Interviewer: How does this starting nanobody sit on its target, the competence protein ComK from Bacillaceae?

Target: MKNIQLTYEVNPQTQAILPAREIEYSAIVKEEHQIIYVRQTPLQIIKAACLEGGSTYEGRRKAVTHLTGAIQKVPIPINPRRNIFAFPTQSPTAFECNWIFYHHIKSIVPSLQTSNKTQSIIQFNNQQELPMNESHYLLEKQYTRTTMCVLQYAIQDKMQTYTLLGM

Nanobody: EVQLVESGGGLVQPGRSLTLSCAASGFFFGFLLYGWYRQAPGKQRELVAAIRNERPTSADSVKGRFTISRDNAKNSIYLQMNSLRPEDTALYYCAAFNEEGLALYWGQGTQVTVSS

The predicted pose of the binder on its target:
């Protein structure tokens, strides 16, 4: 029997949010130690998480566009003060869009399977793997775009003054 | 304590190449995310290249010309700068981002001057 939640609160353990084609739930959330089934869609979860992080999804998206030039599949600083950044694997309005949480990613590798369904594998820091239908090139691009986003946000936050430990 | 020391700056002619180095010293372990930033006189500091988990990327303004890399054995970060232009003249800073502590550590910078 699946444990189905009405809503989900994104947190530091969140690794990925996947769409689901089920009557009882619209998203599957992967955390480091569990899988959670959620009635909200992936985009609904992301939008709610942005609000909990202190600003709207659209505002955060516009800020990233300004800072990095990204206009499609824009990485989102959901809660930069908690180091929670995620990128979409497709258009956020597409049903097949996954949301991948940047800081959990160890590597992205091409799939060696002969099946035509899986093209890439995301390997997380905790050794778990997530097979992906998107190309290795697309996911690597989204990953490195998110790297730039993280560092753009790091320099923008004047409250993160450098800690120069003395000589 | 973490200390970052940049080196390799200098005066160079347009079209030439230069490699910057950044050595981390002190007890330094587990950092995954590094960047190179630059600041020209009167301008804000800007990100030019970043690397996480051996996945490098460069800002659009220097794409195809600047490449960041790291050597985990030497705890060092490099910036290979090719096809240098006068507008690349700036003070270049190495930075390390502690993802757990949400702290950005800076070096003191190394000057790069591109002129005839």
């Amino acid at each position: 029997m699946k444990n189905i939640q009405l809503t989900y609160e994104v947190n530091p353990q969140t690794q990925a949010i996947l769409p689901a084609r089920e009557i009882e739930y619209s998203a599957i959330v992967k955390e480091e130690h569990q899988i959670i089934y959620v009635r909200q869609t992936p985009l609904q979860i992301i939008k709610a998480a942005c609000l909990e992080g202190g600003s709207t999804y659209e505002g955060r998206r516009k800020a990233v566009t300004h800072l990095t030039g990204a206009i499609q599949k824009v990485p989102i600083p959901i809660n930069p003060r908690r180091n929670i950044f995620a990128f979409p694997t497709q258009s956020p309005t597409a049903f097949e869009c996954n949301w991948i949480f940047y800081h959990h990613i160890k590597s992205i590798v091409p799939s060696l399977q002969t099946s035509n369904k899986t093209q890439s594998i995301i390997q997380f820091n905790n050794q778990q793997e997530l097979p992906m239908n998107e190309s290795h090139y697309l996911l690597e691009k989204q990953y490195t775009r998110t790297t730039m986003c993280v560092l753009q946000y790091a320099i923008q936050d004047k409250m993160q003054t450098y800690t120069l430990l003395g000589m | 304590e973490v200390q970052l020391v940049e080196s390799g700056g200098g005066l160079v002619q347009p079209g030439r190449s230069l490699t910057l180095s950044c050595a981390a010293s002190g007890f330094f372990f587990g950092f995954l995310l590094y960047g190179w930033y630059r600041q020209a006189p009167g301008k804000q500091r800007e990100l030019v290249a970043a690397i996480r988990n051996e996945r490098p990327t460069s800002a659009d303004s220097v794409k195809g010309r600047f490449t960041i890399s790291r050597d985990n054995a030497k705890n060092s970060i490099y910036l290979q700068m090719n096809s240098l232009r006068p507008e690349d003249t700036a003070l270049y800073y190495c930075a390390a981002f502690n993802e757990e502590g949400l702290a950005l550590y800076w070096g003191q910078g190394t000057q790069v001057t591109v002129s005839s």

Designer: The structures and binding effects are all predictions and may be mistaken. Numbering runs sequentially along each chain. The binder's L33, F97 and several framework residues cover the target's helical stretch from M148 to I155. In CDR2, R52 hydrogen-bonds to target Y143 and the backbone of H103 and I105.

Interviewer: What about E to L at position 99 and L to I at 102 in the binder's CDR3?

Designer: Predicted affinity decreases sharply, and no reliable pose emerges. Leucine cannot reproduce glutamate's side-chain hydrogen bonding to target H103, a possible cause.

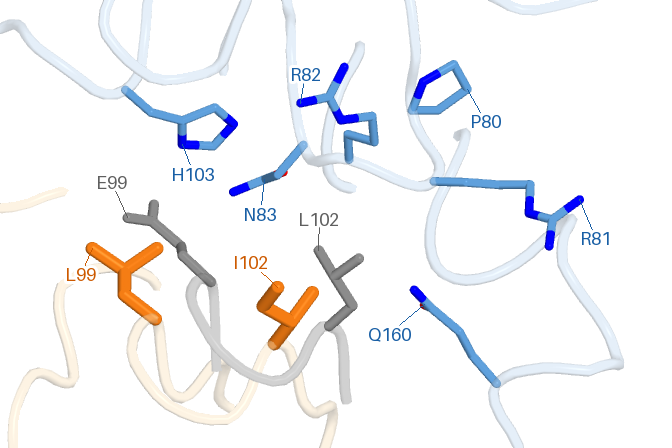
L102I and E99L overlaid on the earlier pose (old side chains gray, new orange), with target R81, N83 and H103 in blue. In every panel, a dashed line is a polar contact in that particular model; the discussion ignores those that don't recur across predictions.

Interviewer: And L to I at 33, with A to K at 103?

Designer: This variant comes out ahead in the prediction and becomes the template for further mutations. In CDR1, I33 keeps target L151 but loses V150, while binder position 103 has no stable contact either way. The contacts don't explain the gain.

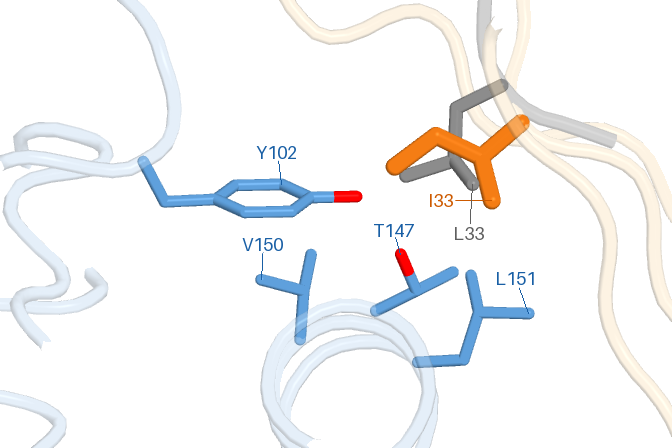
L33I beside target V150 and L151.

Interviewer: G to D at 30, R to V at 55, and L to I at 102?

Designer: The modelled interface improves, and all three join the template. In CDR2, V55 gives up arginine's salt bridge to target E140 and backbone bond to I108, yet still rests against E140 and Y143. Binder I102 shifts from target R81 to R82 and adds a backbone bond to Q160, while D30 has no steady partner. No single mutation can take the credit.

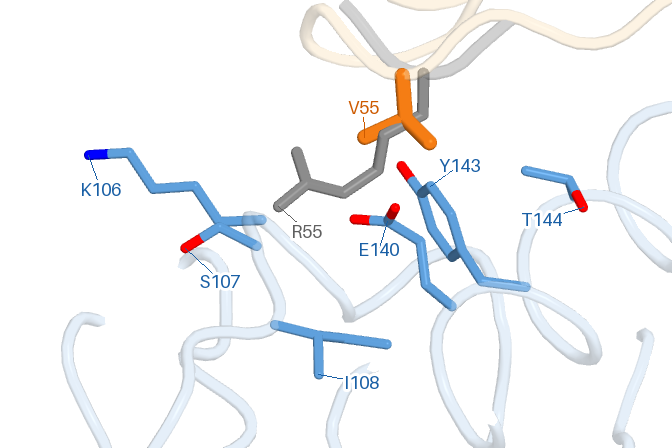
R55V near target I108, E140 and Y143.

Interviewer: How about R to N at 52, N to S at 53, and I to V at 102?

Designer: The predicted effect is strongly negative, leaving the pose uncertain. Binder R52 and N53 both bond to the target's backbone around I105, which shorter side chains may fail to reach.

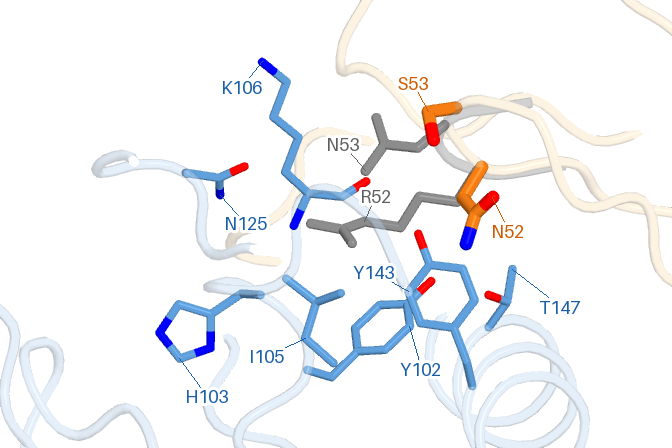
R52N and N53S overlaid on the earlier pose, near target H103, I105 and Y143.

Interviewer: R to M at 52, with F to L at 97?

Designer: That falls far behind in the prediction. M52 still touches target Y102 and Y143 but lacks arginine's hydrogen bonds. In CDR3, L97 keeps target A154 while losing V150 and L151. Either loss could matter.

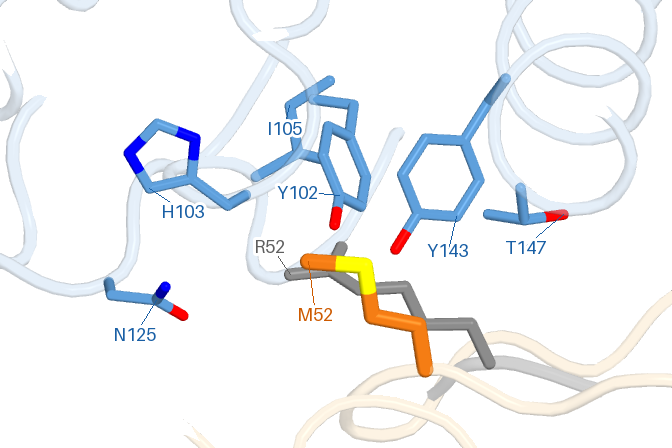
R52M among target Y102, Y143 and T147.

Interviewer: What happens with F to V at 97 and K to F at 103?

Designer: Predicted affinity decreases. V97 retains only target L151, suggesting valine is too small to span the patch the ring covers. Binder position 103 merely goes from grazing target Q160 to grazing M159.

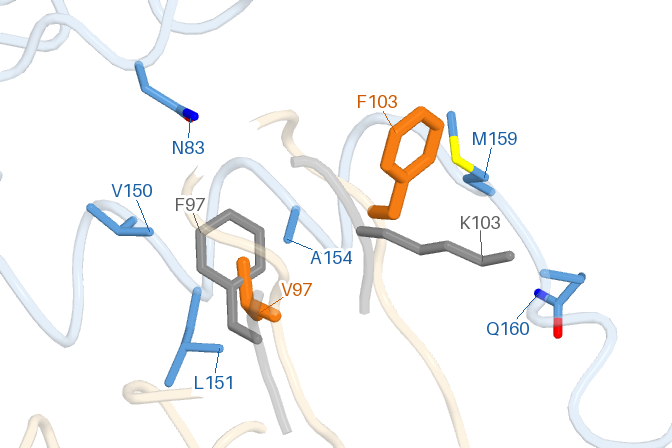
F97V and K103F with target L151, A154, M159 and Q160.

Interviewer: G to A at 35, and K to S at 103?

Designer: The pair is computed to be highly unfavorable, with no dependable pose. Binder G35 only brushes target L151, and K103 brushes target Q160, so contacts explain little. Perhaps position 35 lacks room for a side chain.

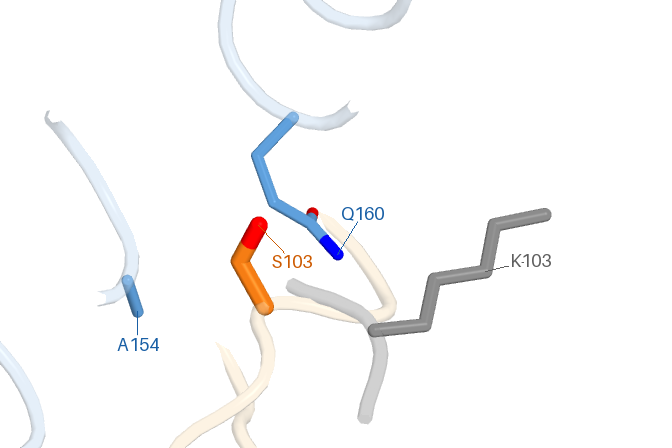
K103S overlaid on the earlier pose, near target A154 and Q160.

Interviewer: In CDR2, N to M at 53 and P to L at 56?

Designer: The modelled interface deteriorates greatly. M53 lies against target K106 but loses asparagine's bonds to Y143 and the I105 and K106 backbone. Binder position 56 skims target T144 either way, though removing proline might loosen the loop.

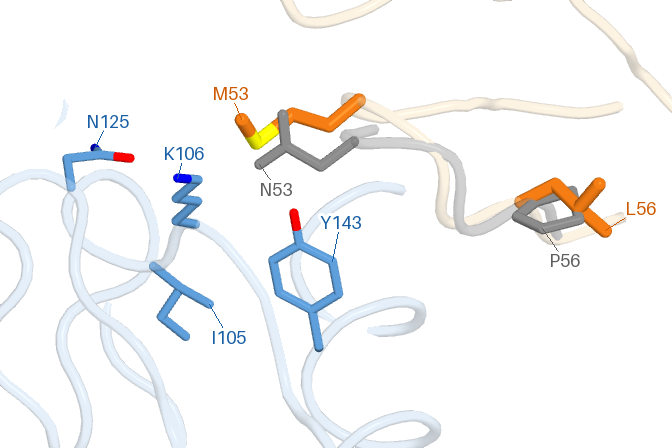
N53M and P56L with target I105, K106 and Y143.

Interviewer: And N to R at 53, with T to V at 57?

Designer: Predicted affinity increases, making this the template. R53 trades asparagine's bonds for one to target N125, so those bonds appear replaceable. V57 keeps target T144 and M148 and adds T147; a methyl in place of a hydroxyl may suit that helix face. Either mutation could be responsible.

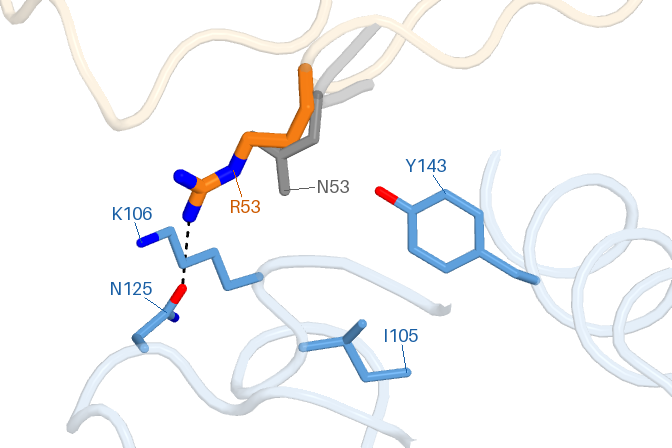
N53R near target K106, N125 and Y143.

Interviewer: R to Y at 53, E to L at 99, and L to G at 104?

Designer: The predicted effect is heavily negative. Y53 preserves the bond to target N125, but L99 loses target N83 and holds H103 only through a backbone bond. G104 abandons target A154, and binder F97 and I102 lose some packing, which suggests a disturbed CDR3.

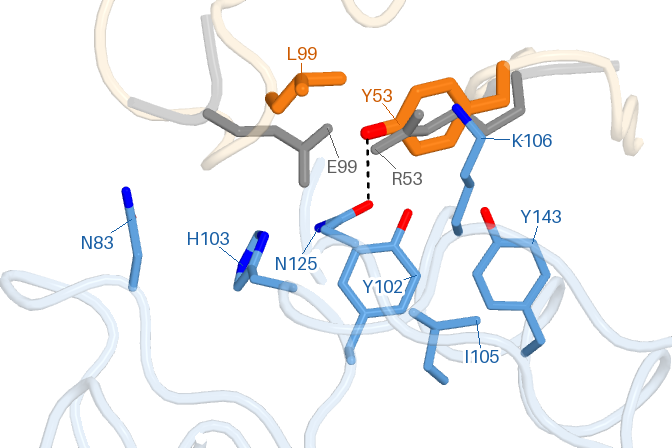
R53Y and E99L with target N83, H103 and N125.

Interviewer: What of I to V at 33, V to I at 55, and L to M at 104?

Designer: This variant comes out behind in the prediction. I55 and M104 keep the same partners, while the shorter V33 loses the template's contact with target Y102, a plausible cost.

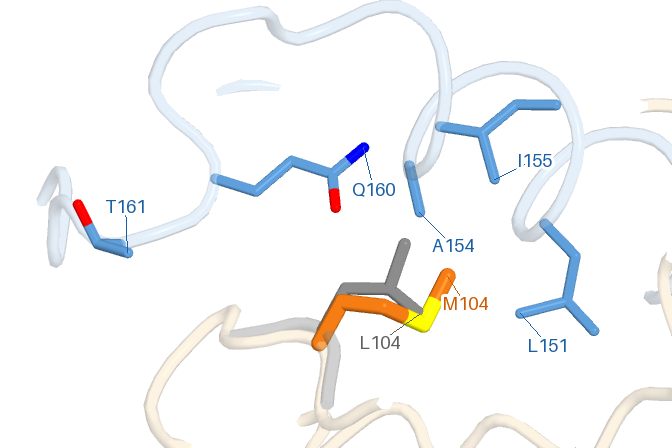
L104M beside target A154 and I155.

Interviewer: G to K at 35, plus V to A at 57?

Designer: Predicted affinity decreases steeply, and the pose is unresolved. Lysine may crowd a charge against target L151, while alanine probably covers less of target T144, T147 and M148.

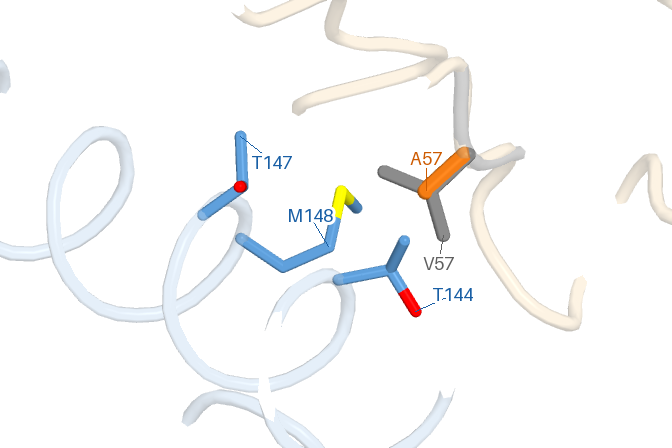
V57A overlaid on the earlier pose, with target T144, T147 and M148.

Interviewer: R to F at 52, and I to T at 102?

Designer: That is computed to be very unfavorable, without a trustworthy pose. Phenylalanine offers bulk but none of arginine's hydrogen-bond donors, and threonine may pack less well against target R82 and N83.

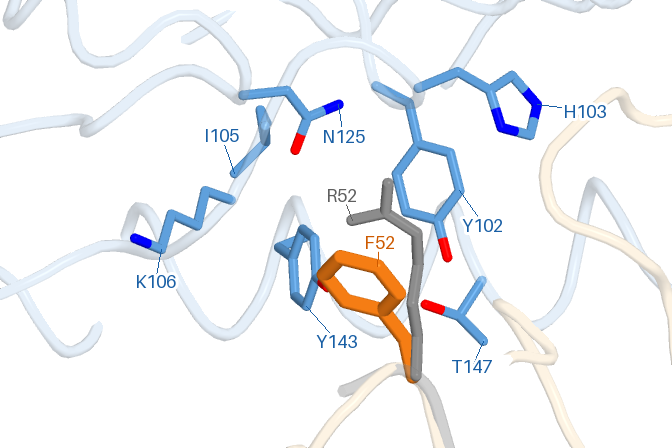
R52F overlaid on the earlier pose, near target Y102, H103 and Y143.

Interviewer: How do V to D at 57 and F to V at 97 fare?

Designer: They land far behind in the prediction, with no convincing placement. The earlier V97 variant suffers less, so charge beside target M148 may add a penalty, although the templates differ.

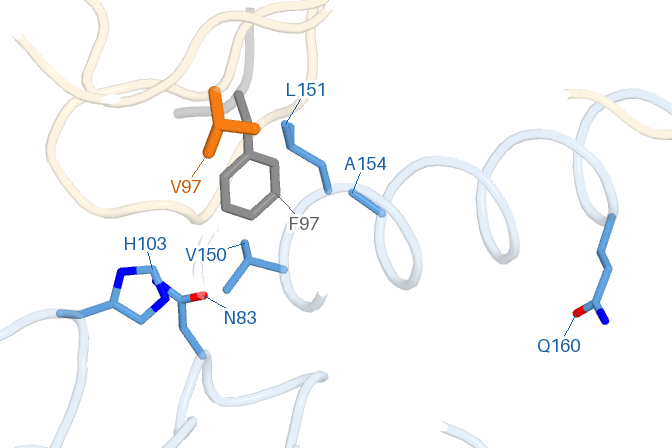
F97V with target V150, L151 and A154.

Interviewer: R to S at 52, with V to L at 55?

Designer: Predicted affinity decreases markedly, and no clear pose forms. Serine is probably too short to bridge the target's backbone and Y143. Leucine's own effect near target E140 is unclear.

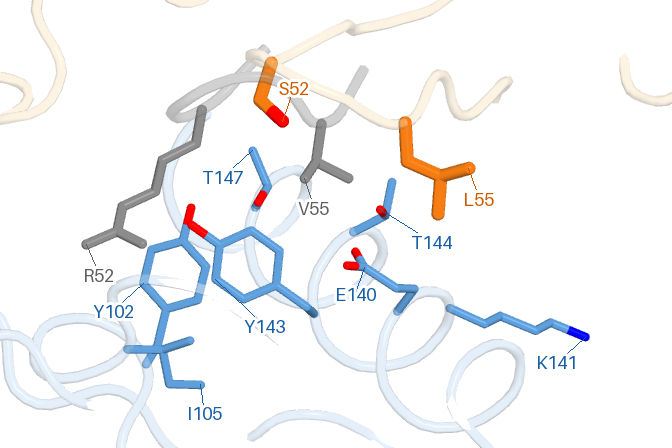
R52S and V55L overlaid on the earlier pose, near target I105, E140 and Y143.

Interviewer: Which design leads overall?

Designer: The template carrying D30, I33, R53, V55, V57, I102 and K103. It is far ahead of the start in the prediction, with a confidently modelled interface.

Its sequence: EVQLVESGGGLVQPGRSLTLSCAASGFFFDFLIYGWYRQAPGKQRELVAAIRREVPVSADSVKGRFTISRDNAKNSIYLQMNSLRPEDTALYYCAAFNEEGIKLYWGQGTQVTVSS

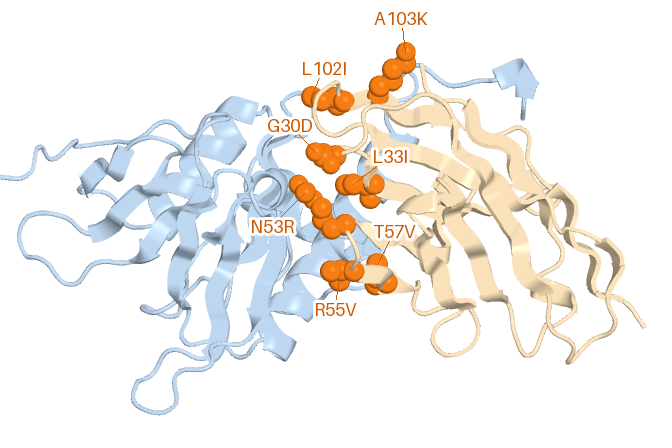
The final complex, with target pale blue, binder pale orange and changed side chains as orange spheres.

Interviewer: So what does this target want from a binder?

Designer: The predictions favor hydrophobic cover along its helix: valines at binder positions 55 and 57, isoleucine at 33, an aromatic ring at 97 and leucine at 104, supported by framework Y37, R45, L47 and W106. Alongside that, they favor hydrogen bonds from binder R52 to the target's backbone and Y143, from R53 to target N125, and from E99 to target H103 and N83.

They disfavor variants that replace binder R52, shrink F97, put leucine at 99, add a side chain at 35, or make 57 tiny or charged. Since every variant combines mutations, each of these preferences is an inference.